Interviewer: What surface does this minibinder cover?

Designer: A patch of helices and loops on an HSR domain-containing protein from Laurasiatheria, where hydrophobic side chains lie among charged ones. All structures and outcomes here are computed predictions, not measurements.

Interviewer: The target sequence is MTRSLEEALFQHFIHQKLEIAYAINKPFPFFEGLRDNFFITETLYRESLEACRNLVPLPRVVYNILTKLETTFSLSFLEMLFGQINLHEYPSLMTILKSFKSVVTSYGGWSRSTAAPQEAPASPAGRKMRALPPACAGGDAW

The starting binder is MSRRERIRLERAKVIRLAERFVEYVEEELEKAGGDEEALRKLLDSMVWYLRYFREHLEKLEEAIRQ

Each design modifies the parent, the best so far, and residues are the binder's unless assigned to the target. Where does Lys13Leu + Arg20His land?

Designer: Far below the parent in predicted binding. On helix 1, Lys13 hydrogen-bonds to the backbone of target Asp36, while Arg20 lies against target Phe28 and pairs with target Glu32. The variant has no reliable placement, perhaps because this acidic patch needs those positive charges.

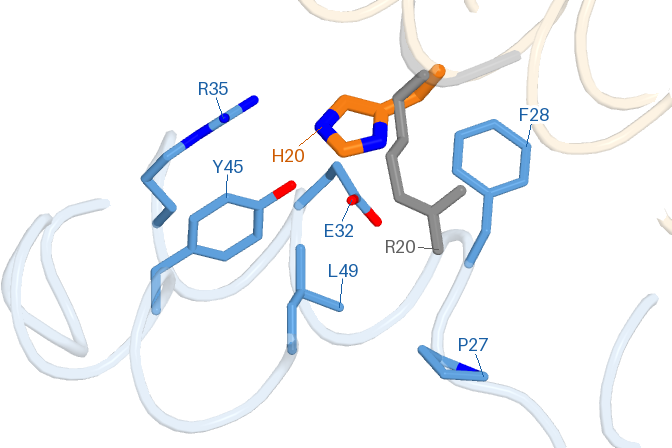
Arg20His overlaid on the parent's pose, with the old side chain gray, the new orange, and target residues including Phe28 and Glu32 blue. Each close-up shows one of several predicted models, with close polar atoms joined by dashes; only those that persist from model to model count as bonds in the text.

Interviewer: Does binding rise with Tyr52Thr + His56Leu?

Designer: No, it is predicted to fall sharply. On helix 2, Tyr52 rests on target Ile85 and His56 grazes target Asp36. Threonine may be too short to reach, but the variant's position is uncertain.

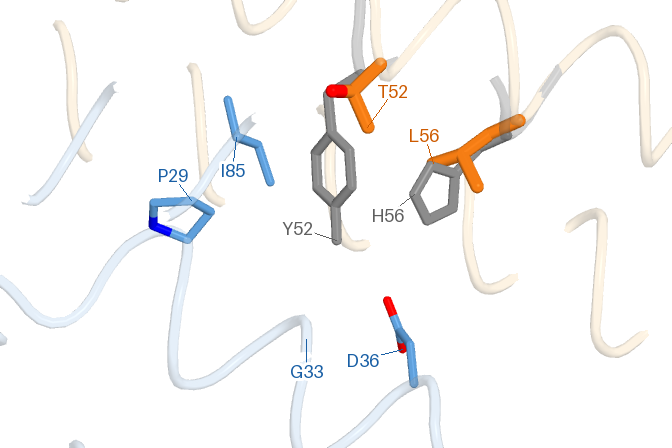
Tyr52Thr + His56Leu overlaid on the parent's pose, near target Asp36 and Ile85.

Interviewer: If built, would Leu17Gln + Trp48Tyr beat the parent?

Designer: Probably not; it is expected to fall short. Position 17 trades packing on target Phe28 for a hydrogen bond to target Asp36. Tyr48 still packs against target Gln84 and His88 but lacks tryptophan's hydrogen bond to the latter. Lys13 also loses its hydrogen bond.

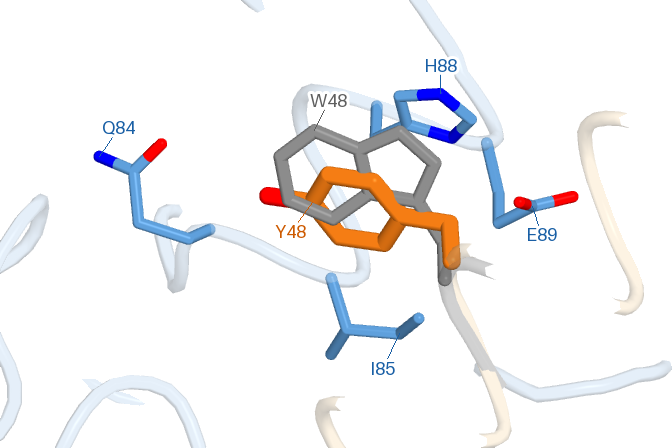
Trp48Tyr near target Gln84, Ile85 and His88, with the parent overlaid on the new pose.

Interviewer: Suppose Leu17Glu + Asp44Leu were present. Would the binder be poorer?

Designer: Yes, far poorer in the prediction, with no dependable pose. Glutamate puts charge where leucine meets target Phe28, and Leu44 cannot replace aspartate's hydrogen bond to target His88. Either could hurt.

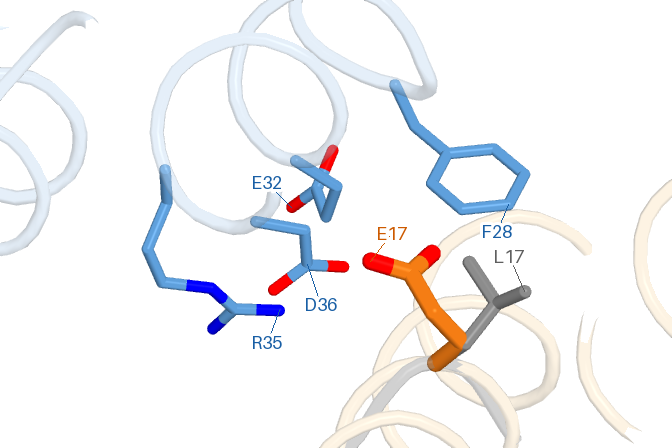
Leu17Glu overlaid on the parent's pose, near target Phe28, Glu32 and Asp36.

Interviewer: Where does Phe21Met stand?

Designer: Above the parent in predicted binding, so it carries forward. Both side chains pack against target Phe28, and Tyr49 loses contact with target Pro29, so the contacts don't explain the gain. Flexible methionine may simply fit the ring better.

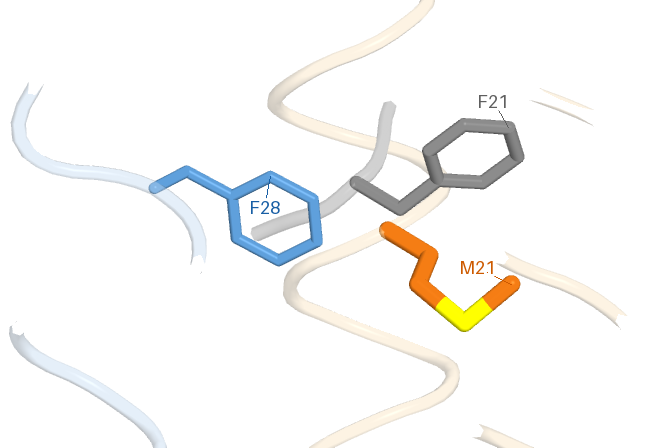
Phe21Met beside target Phe28.

Interviewer: Does Glu10Val + Tyr49Lys raise binding?

Designer: No, computed binding drops steeply, and the pose becomes unreliable. Glu10 has no lasting target contact, but Tyr49 touches target Phe28 and Ile85 and hydrogen-bonds to target Glu89. Lysine may suit that partly hydrophobic site poorly.

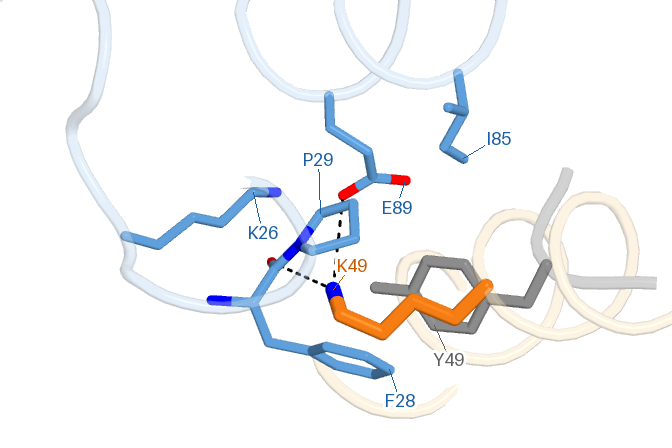
Tyr49Lys near target Phe28, Ile85 and Glu89.

Interviewer: Would Val14Ala + Trp48Arg, once built, outdo the parent?

Designer: Probably not; it is predicted to fall far short. Position 14 stays off the interface. Arg48 gains a salt bridge to target Glu89 but gives up packing on target Gln84 and the hydrogen bond to target His88. Asp44 and Ser45 lose their hydrogen bonds too.

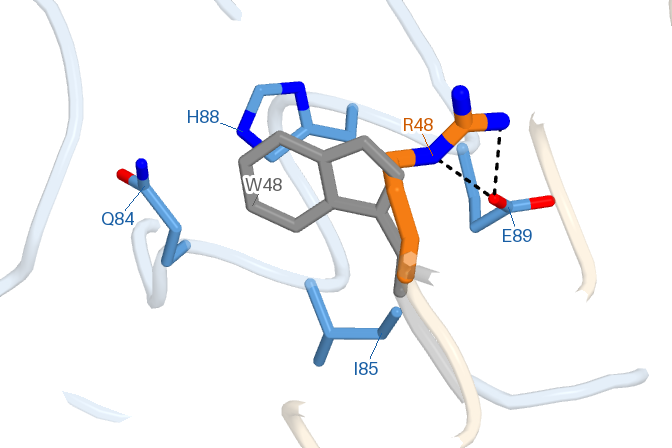
Trp48Arg near target Gln84, His88 and Glu89.

Interviewer: With Ser45Arg + Trp48His, would binding suffer?

Designer: Yes, severely, the prediction says. The pair replaces a small hydrogen-bond partner of target Glu89 with a long one and shrinks the ring against target His88. Without a trustworthy pose, the cause stays open.

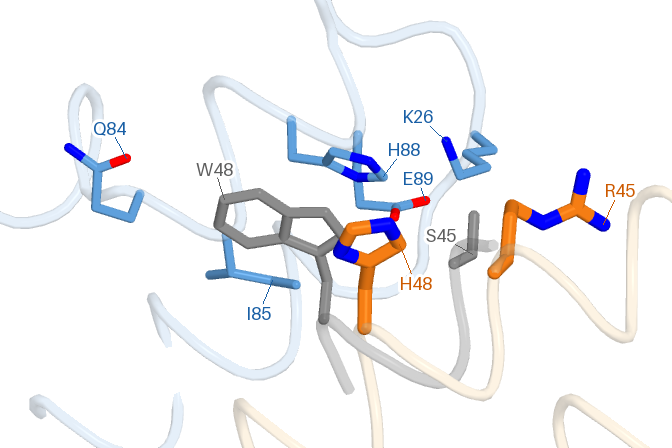
Ser45Arg + Trp48His near target His88 and Glu89.

Interviewer: Where does Arg16Leu + Ser45Thr land?

Designer: Far below the parent, as modelled, with no clear placement. Despite lying against the like-charged target Arg35, Arg16 forms salt bridges with target Asp36 and Glu42, which leucine cannot do. Threonine keeps a hydroxyl, though its branching might also interfere.

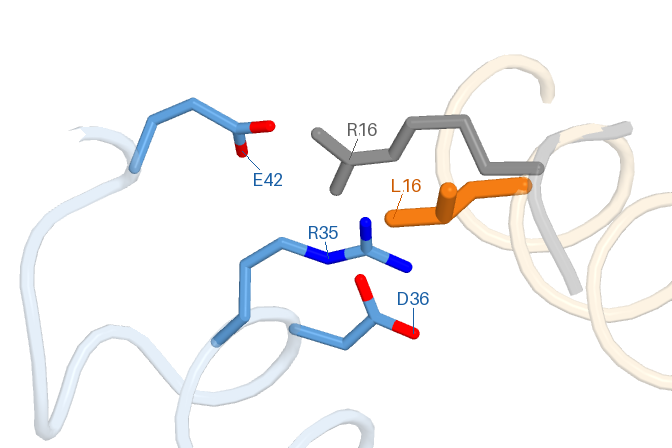
Arg16Leu overlaid on the parent's pose, near target Arg35, Asp36 and Glu42.

Interviewer: Does binding rise with Trp48Arg alone?

Designer: No, it is predicted to fall. The salt bridge to target Glu89 apparently fails to repay the lost packing and the hydrogen bonds from positions 44, 45 and 48. The drop is milder than with Val14Ala included, a difference the contacts leave unexplained.

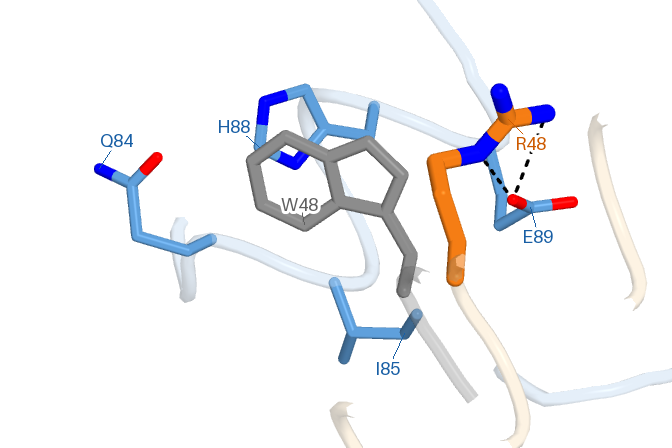
Trp48Arg beside target Gln84, His88 and Glu89.

Interviewer: If built, would Trp48Arg + His56Tyr beat the parent?

Designer: Most likely, yes; it is predicted to bind better and becomes the parent. Where histidine only brushes target Asp36, the longer tyrosine packs against it and forms a hydrogen bond. Arg48 just rests on target His88, and Asp44 loses its bond there. Since Trp48Arg alone hurts, the gain points to His56Tyr.

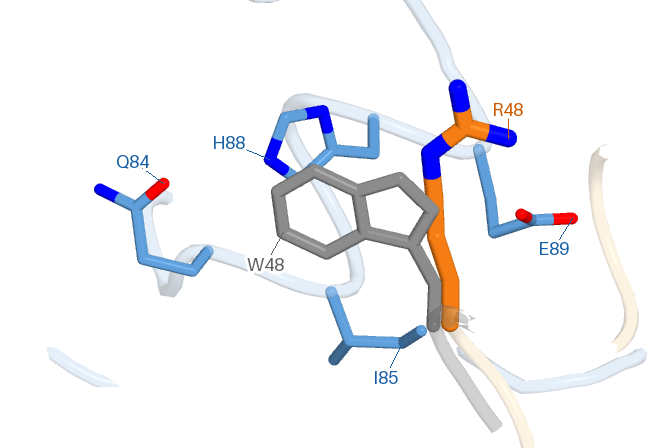
Trp48Arg with target Gln84, Ile85 and His88.

Interviewer: Suppose Arg20Tyr + Arg48Asn were present. A poorer binder?

Designer: Yes, a much poorer one is expected, and its pose is unresolved. Tyrosine cannot reproduce Arg20's salt bridge with target Glu32, and asparagine may be too short to lean on target His88.

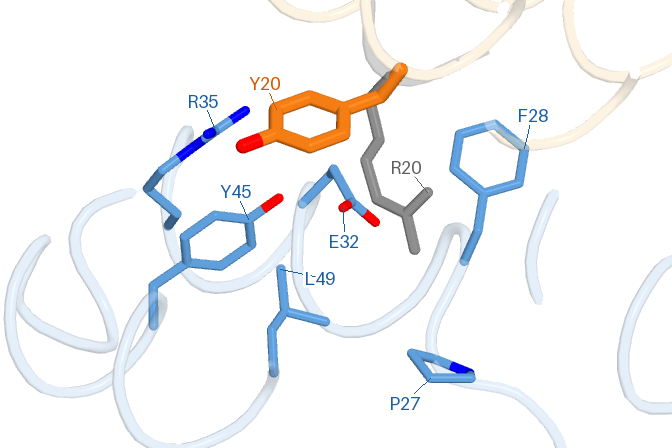
Arg20Tyr overlaid on the parent's pose, near target Phe28 and Glu32.

Interviewer: Where does Leu17Phe + Tyr49Asn come out?

Designer: Above the parent in computed binding, and both substitutions are kept. In this parent, Leu17 touches only target Glu32; phenylalanine also reaches target Phe28 and Pro29. The smaller Asn49 retains contact with target Phe28 and the hydrogen bond to target Glu89. Arg20 adds a hydrogen bond to target Tyr45 and packing on target Leu49. One ring may fill space the other vacates, but neither substitution can be credited alone.

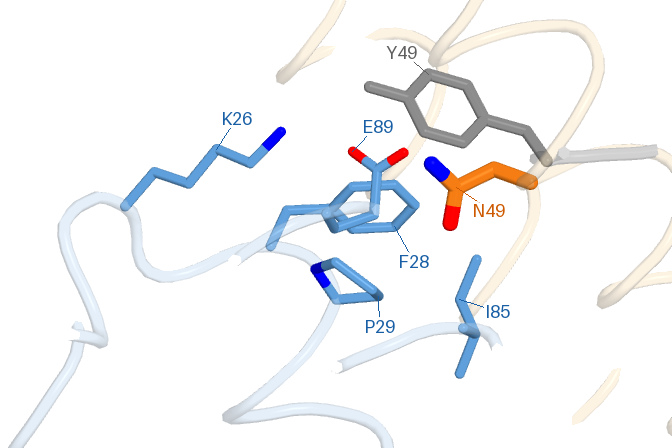
Tyr49Asn near target Phe28 and Glu89.

Interviewer: Does Tyr24Phe + Tyr56Phe increase binding?

Designer: No, predicted binding plunges, leaving no credible pose. Both rings remain, but without the hydroxyls that let Tyr24 hydrogen-bond to target Lys26 and Tyr56 to target Asp36. At least one hydroxyl seems important.

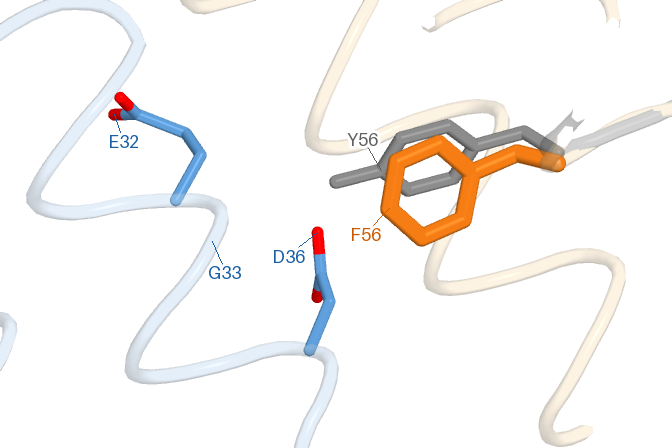
Tyr56Phe overlaid on the parent's pose, near target Gly33 and Asp36.

Interviewer: Would Val14Ala + Lys41Glu, if made, surpass the parent?

Designer: Probably not; they are predicted to be about even, so the parent stays. Neither position steadily touches the target, before or after.

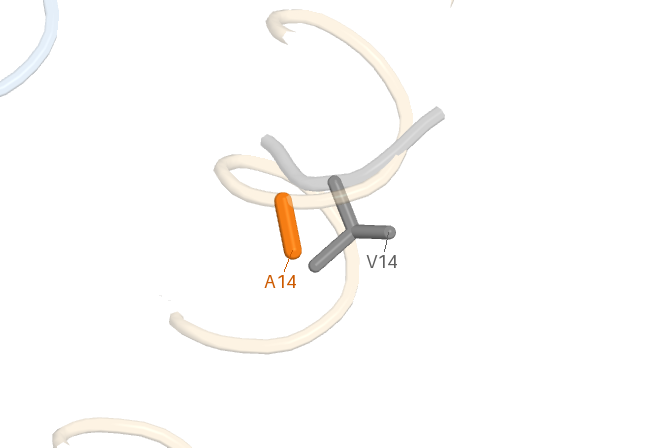
Val14Ala, with no target residue close enough to draw.

Interviewer: Suppose it carried Leu29Val + Phe53His. Would it bind less well?

Designer: Yes, far less well, as modelled. Neither position has a steady target contact, yet the interface shifts. Leu9 leaves target Phe38, and Arg20 loses target Phe28 and Tyr45. Glu27 gains a salt bridge with target Arg53, but Arg48 approaches the like-charged target Lys26. Disturbed packing within the binder may be responsible.

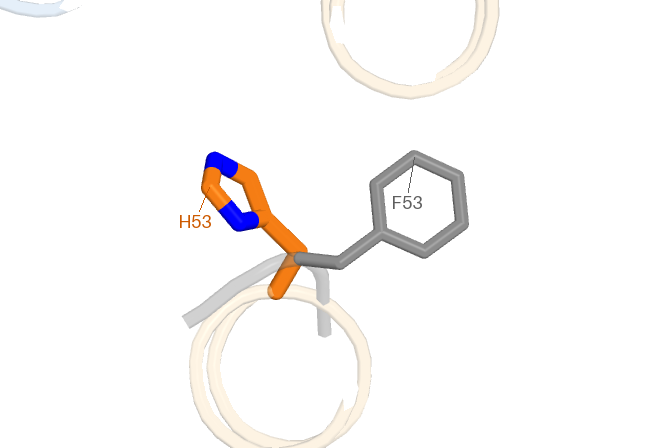
Phe53His, with no target residue close enough to draw.

Interviewer: Where does Tyr24Ile + Asn49Val land?

Designer: Far below the parent in predicted binding, with no convincing placement. Both original residues touch target Phe28 while hydrogen-bonding, to target Lys26 and Glu89 respectively. Their nonpolar replacements cannot supply those bonds, which may explain the loss.

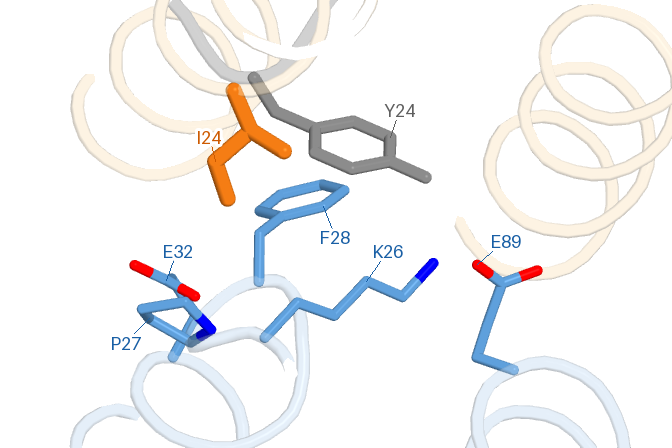
Tyr24Ile overlaid on the parent's pose, near target Lys26 and Phe28.

Interviewer: Which design is best overall?

Designer: Leu17Phe + Phe21Met + Trp48Arg + Tyr49Asn + His56Tyr, which has a confidently modelled interface and far better predicted binding than the start. Its sequence is MSRRERIRLERAKVIRFAERMVEYVEEELEKAGGDEEALRKLLDSMVRNLRYFREYLEKLEEAIRQ

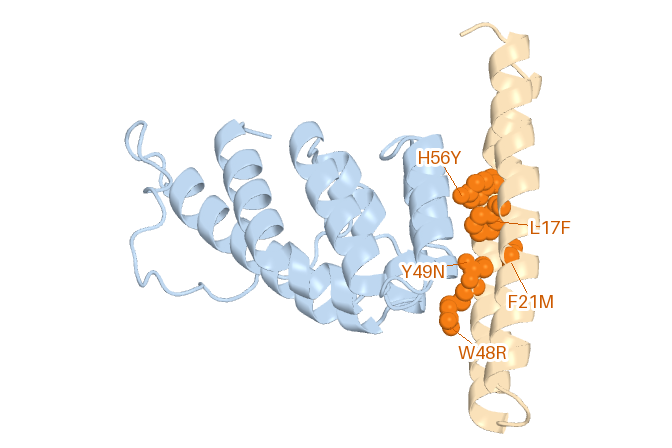
The final complex, with the target pale blue, the binder pale orange and the substituted side chains as orange spheres.

Interviewer: What does this target want from a binder?

Designer: The predictions favor hydrophobic packing around target Phe28, from phenylalanine at 17 and methionine at 21. Around that center they favor polar partners: Lys13, Arg16 and Arg20 for the target's acidic Glu32, Asp36 and Glu42, Tyr56 for target Asp36, Tyr24 for target Lys26, and Ser45 and Asn49 for target Glu89. Tyr52 covers target Ile85, while Arg48 is retained without evidence that it helps by itself.

They disfavor removing those helix 1 charges, stripping the hydrogen-bonding groups, putting polar residues at 17, or shrinking hydrophobic residues that may support the fold. Most of these lessons come from paired substitutions, so they are less certain for any single position.